A histidine sits midway along a strand of the target, a DUF4279 domain-containing protein from Paenibacillus, flanked on its face of the sheet by a glutamate and an aspartate. The opposite face is largely hydrophobic. An 86-residue minibinder was modelled against this site. All structures and binding outcomes described here came from computer prediction, not experiment.

Target sequence: MKVYFSIFGDSFPIDEVTEKLLLNPTESYNKGDVIRKEPSLLLRKETVWNYGIEYEESYDIMDQVNQVLNVLESRKDILIELSKEFEIEFLFMIVICVRDGQGPALYLDKRIIKFAGTINAEIHFDVYDFA

Starting binder: NDEKDVLVVAFIRRHADGTVVFLVAIIDANNGEVLRVFTIREDEEEEEEEEEEEEDDEELRELLFQYRLRKIRKKARKRLEKVRRQ

Folding the sequences together gives this model.
């Protein structure tokens, strides 16, 4: 299971976002950055600033979500200010792999619901069901 | 009132045969109540014409998947606006 918070948009200054948040992203790239050149040229379609946790086996999705929230909640006002200054959107991504019909329960507690609602973020469950 | 805080939650289920099912829930951000649920099926999109090249090309497949998520977000926002007017 992997959980990350994403700031994304067409074009925004990644370095300024990092500086204002006082938080280094775990991954970032600009629209137009090269993903690869061979066998065909692939370019990033949007600018992205991500902060999250790498994939780990877990029985409780909120353990990882709350680790991300522990970092982000003190930055609430700055995130709101950034969304007013730039054309950006916010997203929490929860990536889950299901094996043999087995995976963690999909649920959200009040903490993430309230925070995501406050900053107008969406929440996505990206479920890989490979039987 | 028109200032109801809502949360869009999308469930994207990817199956081994390449099918993807989208379910979108609109939730009251203040109390967690589910306000609306709707399903968006892939047959509303033209993703199948690219699958032969994309089957071998995980990076391209992921890129195109992210692009389709933008369309899903747009549909969800349109439905949210309709709910707010009612």
């Amino acid at each position: 299971m992997k959980v990350y918070f994403s700031i994304f948009g067409d074009s925004f200054p990644i370095d300024e976002v990092t500086e204002k948040l006082l938080l280094n992203p775990t991954e970032s790239y600009n629209k137009g950055d090269v993903i690869r050149k061979e066998p065909s040229l692939l370019l990033r379609k949007e600018t992205v600033w991500n902060y999250g946790i790498e994939y780990e086996e877990s029985y409780d999705i909120m353990d990882q979500v709350n680790q991300v929230l522990n970092v982000l909640e003190s930055r609430k006002d700055i995130l709101i200010e950034l969304s007013k200054e730039f054309e950006i959107e916010f997203l929490f991504m929860i990536v889950i792999c299901v094996r043999d019909g087995q995976g963690p329960a999909l649920y959200l507690d009040k903490r993430i619901i309230k925070f995501a609602g406050t900053i107008n973020a969406e929440i996505h469950f990206d479920v890989y069901d490979f039987a | 009132n028109d200032e109801k805080d809502v949360l869009v939650v999308a469930f994207i289920r990817r199956h081994a045969d390449g099918t993807v099912v989208f379910l979108v829930a609109i939730i009251d951000a203040n109390n967690g109540e589910v306000l609306r649920v709707f399903t968006i099926r892939e047959d509303e999109e033209e993703e199948e014409e690219e699958e032969e090249e994309e089957e071998d090309d995980e990076e391209l497949r992921e890129l195109l998947f992210q692009y389709r998520l933008r369309k899903i977000r747009k549909k969800a926002r349109k439905r949210l606006e309709k709910v707010r007017r009612q």

The binder's first strand paired with the target's, from Ile123 to Asp129, past that histidine, His124. A binder helix added charged contacts. Each mutant was made from, and compared with, the working design, meaning the best so far.

## Mutant 1: A10S, R14G

A10S with R14G was predicted to diminish binding. No reliable placement of the binder emerged. Its Ala10 had rested against target His124, while Arg14 had formed a salt bridge with target Asp126 and a hydrogen bond to Tyr128. Glycine offers no side chain and favors strands poorly, a plausible cost, though the replacements were not separated.

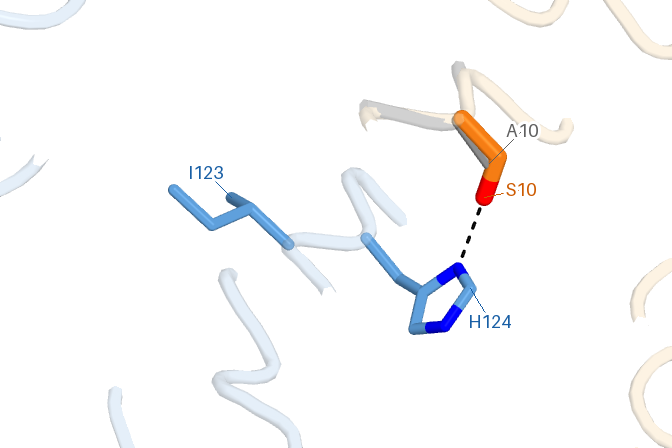
A10S beside target Ile123 and His124, with the old side chain gray, the new one orange and target residues blue. In every panel, a dashed line is a polar contact in that particular model; the discussion ignores those that don't recur across predictions.

## Mutant 2: I12M, R13Y, D28E, F65H

Together, I12M, R13Y, D28E and F65H left predicted binding about the same. Binder Met12 kept the strand pairing but lost contact with target His124, and Tyr13 traded a salt bridge to target Asp129 for a hydrogen bond. Binder His65 hydrogen-bonded to target Asp126 and Tyr128 while Arg14 lost its bonds to them, so gains perhaps offset losses.

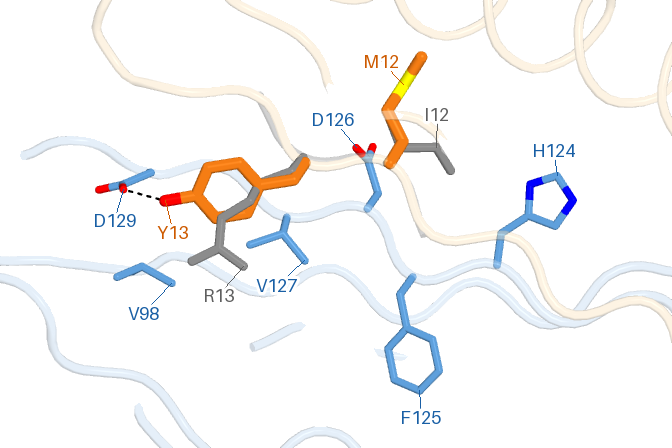
I12M and R13Y with target His124, Val127 and Asp129.

## Mutant 3: A29V, E59R, R73S, R77L

A29V, E59R, R73S and R77L were expected neither to help nor to hurt overall. The replaced helix residues lost their salt bridges to target Arg36, Glu89 and Glu122. Compensation may have come from binder Ser73 hydrogen-bonding to Glu122, Glu55 taking up Arg36, and Val29 meeting target Gly117.

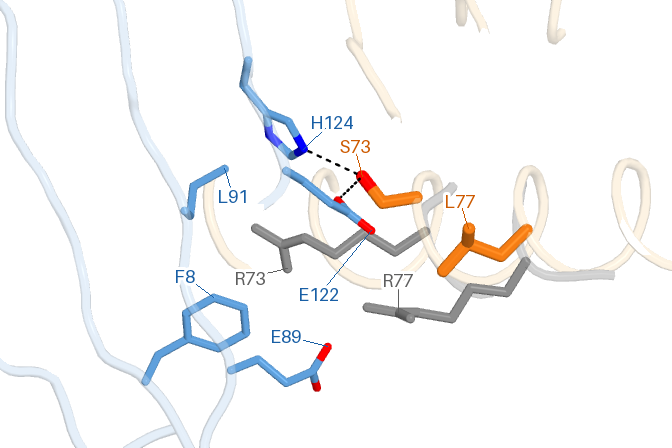
R73S and R77L near target Phe8, Glu89 and Glu122.

## Mutant 4: L7F, R77K

L7F with R77K was predicted to destabilize the complex severely. Binder Leu7 had nestled among target Ile113, Ala116 and Ile123, and Arg77 had bridged to target Glu89 and Glu122. Both replacements preserved the general chemistry, and with no trustworthy model of the complex, contacts could not explain the drop.

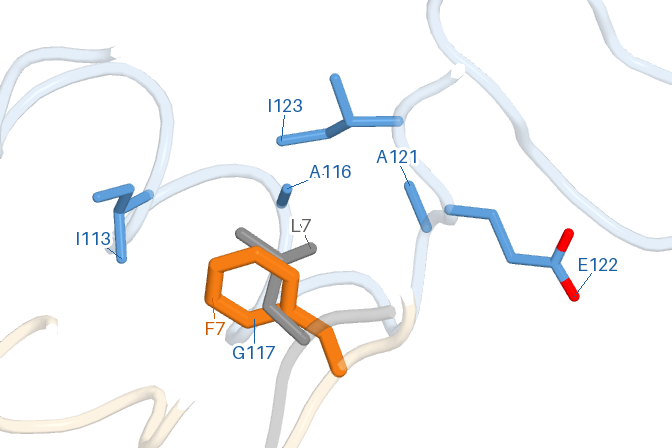
L7F among target Ile113, Ala116 and Ile123.

## Mutant 5: V8I, I12T

V8I with I12T was predicted to boost binding. Binder Ile8 lay against target Glu122, as valine had. Thr12 kept the branched shape that suits a strand and added hydrogen bonds to target His124 and Asp126, while binder Leu69 also reached His124. Either replacement could have been responsible, and both entered the working design.

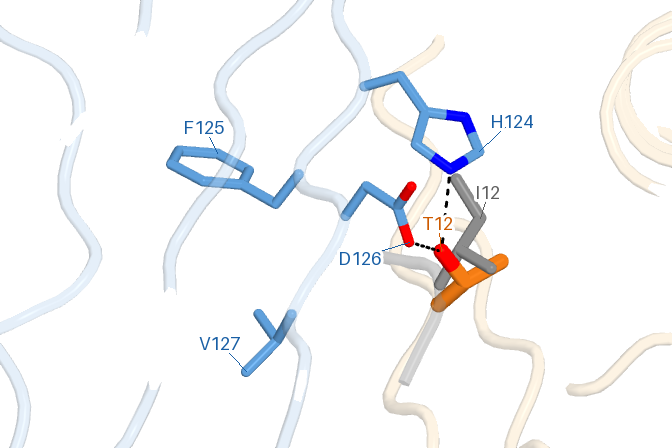
I12T beside target His124 and Asp126.

## Mutant 6: A10I, T12I

The mutant carrying A10I and T12I was expected to be a stronger binder, and became the working design. Restoring binder Ile12 gave up threonine's side-chain hydrogen bonds, so those were dispensable here. Ile10 kept alanine's backbone bonds to target Ile123 and Phe125; its larger, strand-favoring side chain may have covered target His124 better.

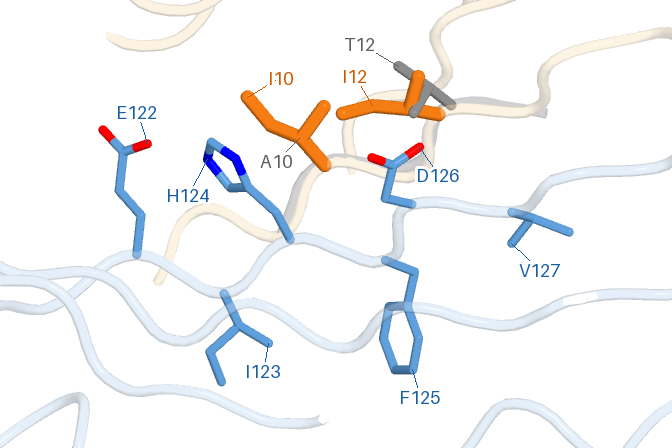
A10I and T12I along target Glu122 to Val127.

## Mutant 7: I10V, I12V, R70Q, R73T

I10V, I12V, R70Q and R73T were expected to hurt. The binder's valines preserved strand pairing with less bulk, and Gln70 hydrogen-bonded to target Glu46. Thr73 lost arginine's salt bridges to target Glu89 and Glu122 and its reach to Phe8 and His124. Thinner coverage of His124 may have contributed.

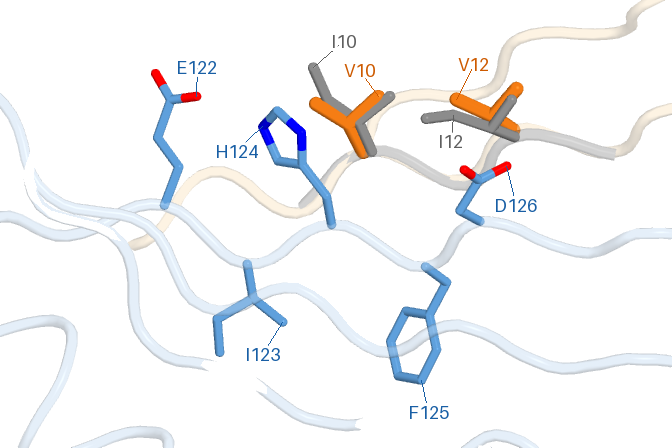
I10V and I12V near target His124 and Asp126.

## Mutant 8: I8V, V9A, I27V, R70Q

Predicted binding was essentially unchanged by I8V, V9A, I27V and R70Q. Binder Val9 had touched target Leu108, Ile123 and Phe125, whereas alanine only grazed Ile123, and Gln70 left target Glu46. Binder Val8 kept isoleucine's contacts. The interface apparently tolerated some trimming on its hydrophobic face.

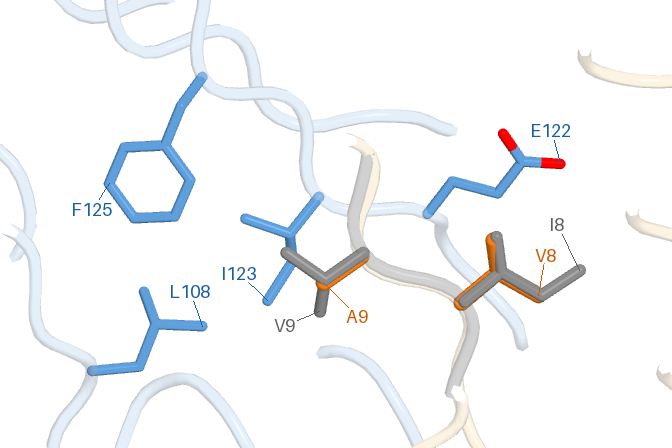
I8V and V9A with target Leu108, Glu122, Ile123 and Phe125.

## Mutant 9: I8H, I10V

I8H with I10V was predicted to diminish binding. Both binder positions retained their partners, but Leu69 left target His124 and Arg73 lost its bridge to target Glu89. Histidine's lower strand preference or valine's smaller size might have mattered; the contacts did not settle which.

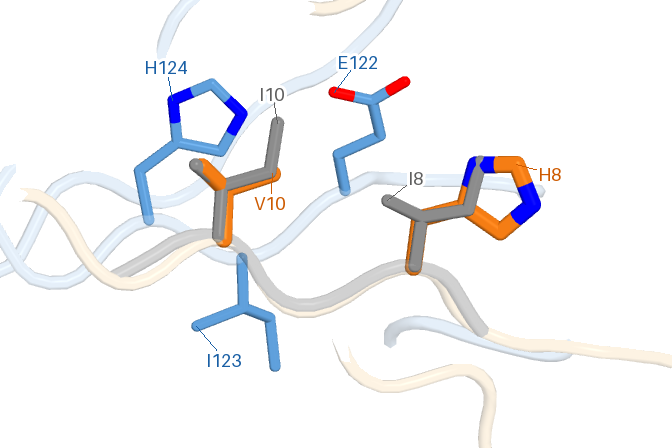
I8H and I10V beside target Glu122, Ile123 and His124.

## Mutant 10: I10K, R13Q, Y67K, R77F

With I10K, R13Q, Y67K and R77F, the design was expected to be a far weaker binder. Its Lys10 gained a salt bridge to target Glu122, but Gln13 lost the one to Asp129, and Phe77 lost those to Glu89 and Glu122. Binder position 67 had no lasting contact either way. The new charge pair apparently could not offset the other changes.

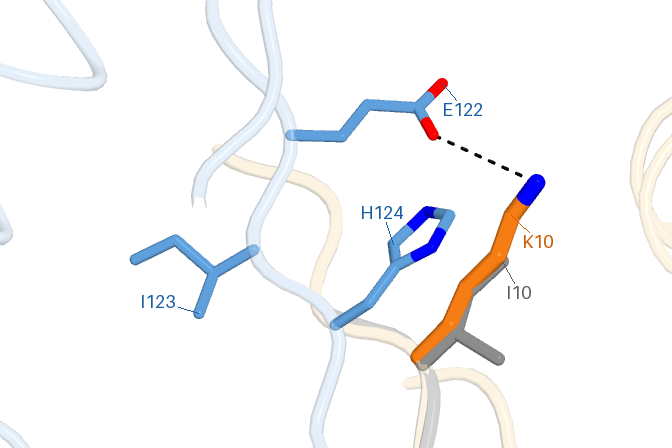
I10K near target Glu122 and His124.

## Mutant 11: I10N, F11L, R13I, R73K

I10N, F11L, R13I and R73K were predicted to destabilize the complex. Binder Asn10 hydrogen-bonded to target Glu122, although asparagine generally suits strands poorly. Leu11 still touched target Phe125 but, unlike phenylalanine, missed Leu106. Neither Ile13 nor Lys73 kept the binder's former arginine salt bridges, leaving several possible causes.

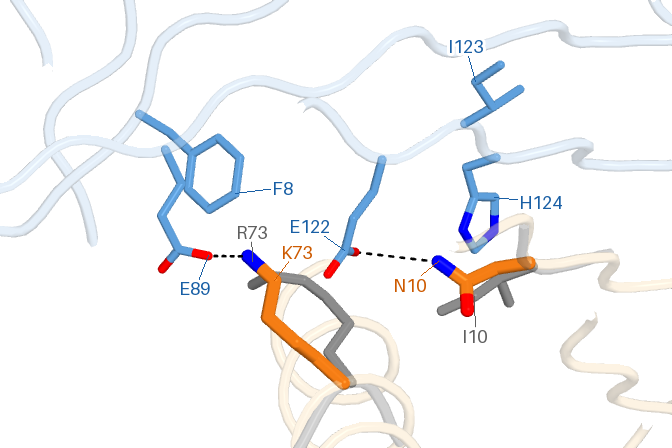
I10N and R73K with target Glu89, Glu122 and His124.

## Mutant 12: I10S, R13N, E59Y, L63E

The combination of I10S, R13N, E59Y and L63E was expected to hurt. Binder Ser10 replaced nonpolar contact with target His124 by a hydrogen bond. Asn13 and Tyr59 lost salt bridges to target Asp129 and Arg36 respectively, while Glu63 gained one to target Arg44. A polar residue at binder position 10 again accompanied a predicted loss, though never alone.

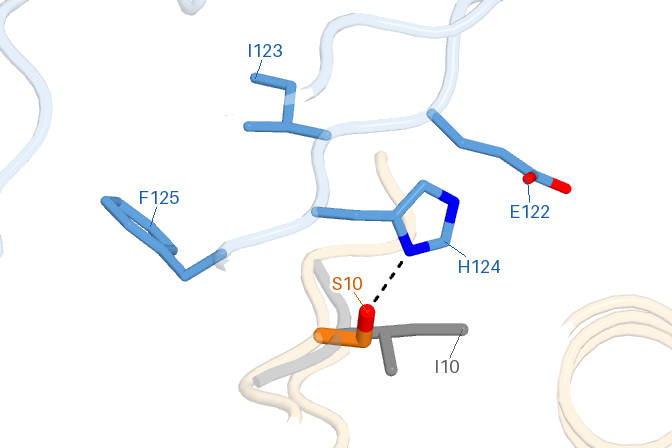
I10S beside target His124.

## Mutant 13: I8D, R14E, D57E, Y67V

I8D, R14E, D57E and Y67V were predicted to diminish binding sharply, and no dependable binding arrangement was found. In the previous geometry, binder Asp8 would have faced target Glu122, and Glu14 would have faced target Asp126. Repulsion between like charges is a reasonable inference.

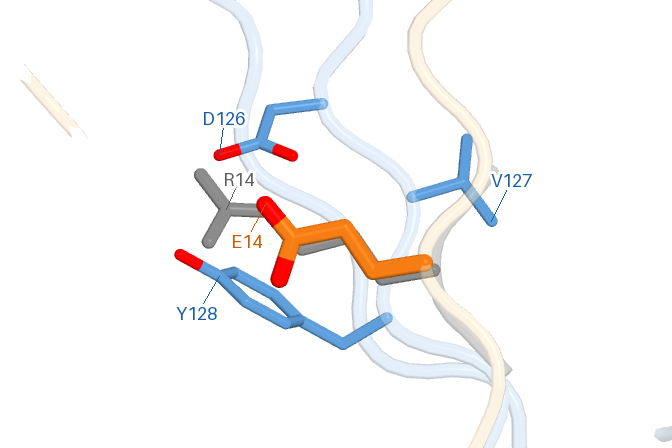
R14E near target Asp126 and Tyr128.

## Mutant 14: A16P, R77K

A16P with R77K was predicted to stabilize the complex, and both were carried forward. In the loop after the binder's first strand, Ala16 had touched target Phe130; proline instead lay against Asp129 and Ala131, perhaps stiffening the turn. Binder Lys77 kept the bridge to target Glu89 but not Glu122.

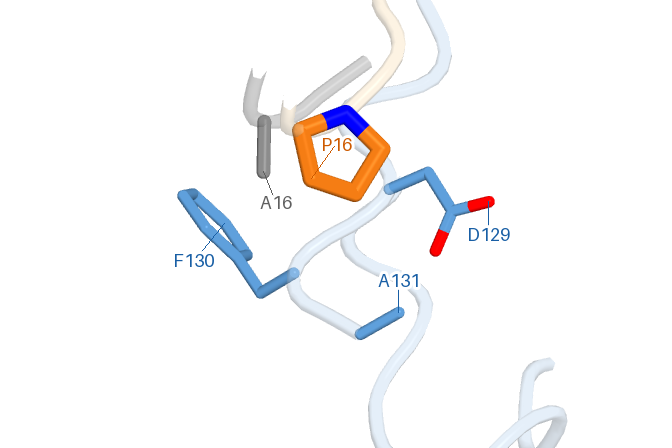
A16P beside target Asp129, Phe130 and Ala131.

## Mutant 15: L7F, P16A

L7F with P16A made little difference to predicted binding. Binder Phe7 occupied leucine's place among target Ile113, Ala116 and Ile123, and Ala16 returned to target Phe130. Both replacements from mutant 4 were now present without its severe predicted loss, suggesting that their effect depended on the surrounding sequence.

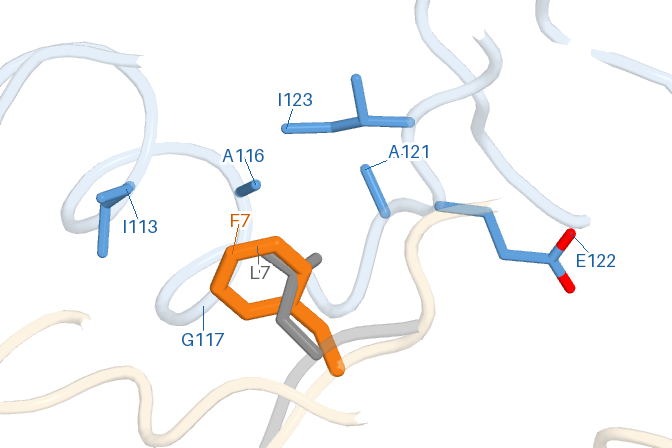
L7F against target Ile113, Ala116 and Ile123.

## Mutant 16: D28S, E53A, E59D, L63E

D28S, E53A, E59D and L63E were predicted to boost binding, and all were kept. Binder Glu63 exchanged leucine's contacts with target Ile35 and Leu42 for a salt bridge to Lys45, while Asp59 shifted from target Arg36 to Ile35. Binder positions 28 and 53 made little or no contact. An acid suits this basic patch, but L63E also appeared in mutant 12, so it cannot take sole credit.

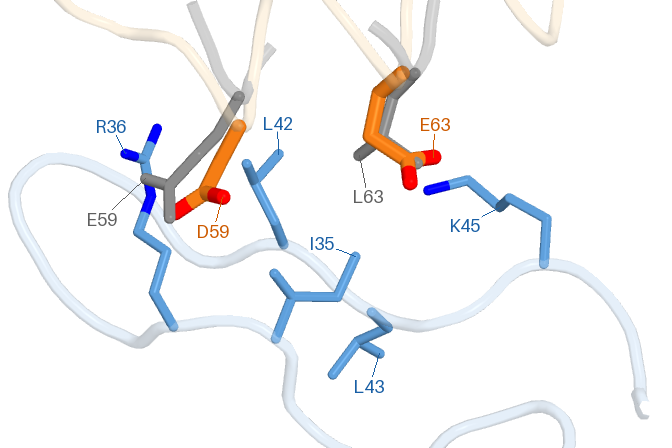
E59D and L63E near target Ile35, Arg36, Leu42 and Lys45.

## What the target wants

Mutant 16 was the best design overall, expected to be a far stronger binder than the start, with a confidently modelled interface. It carried V8I, A10I, A16P, D28S, E53A, E59D, L63E and R77K.

Final binder: NDEKDVLIVIFIRRHPDGTVVFLVAIISANNGEVLRVFTIREDEEEEEEEEEAEEDDEDLREELFQYRLRKIRKKAKKRLEKVRRQ

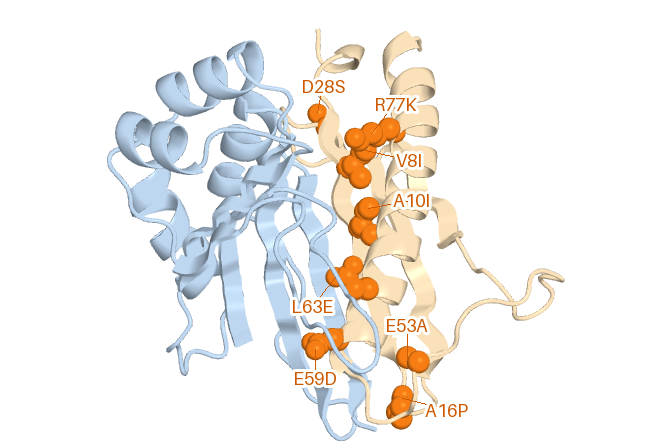
The final complex, with the target pale blue, the binder pale orange and side chains that differ from the start as orange spheres.

The predictions favored a binder strand paired with target Ile123 to Asp129. On one face, hydrophobic binder residues at 7, 9 and 11 met target Leu106, Leu108, Ile113 and Phe125, with some latitude in size. On the other, they favored branched nonpolar residues at binder positions 8 and 10, especially Ile10 against target His124. Position 12 accepted isoleucine or threonine.

Around this core, the favored designs matched charges: binder Arg13 with target Asp129, Arg14 with Asp126, Arg73 and Lys77 with the Glu89 and Glu122 patch, and Asp57 and Glu63 with Arg36 and Lys45. The helix salt bridges appeared partly replaceable. With the caution that replacements always came in groups, the predictions argued against smaller or polar substitutes for binder Ile10, histidine or aspartate at 8, and glycine or glutamate in place of Arg14.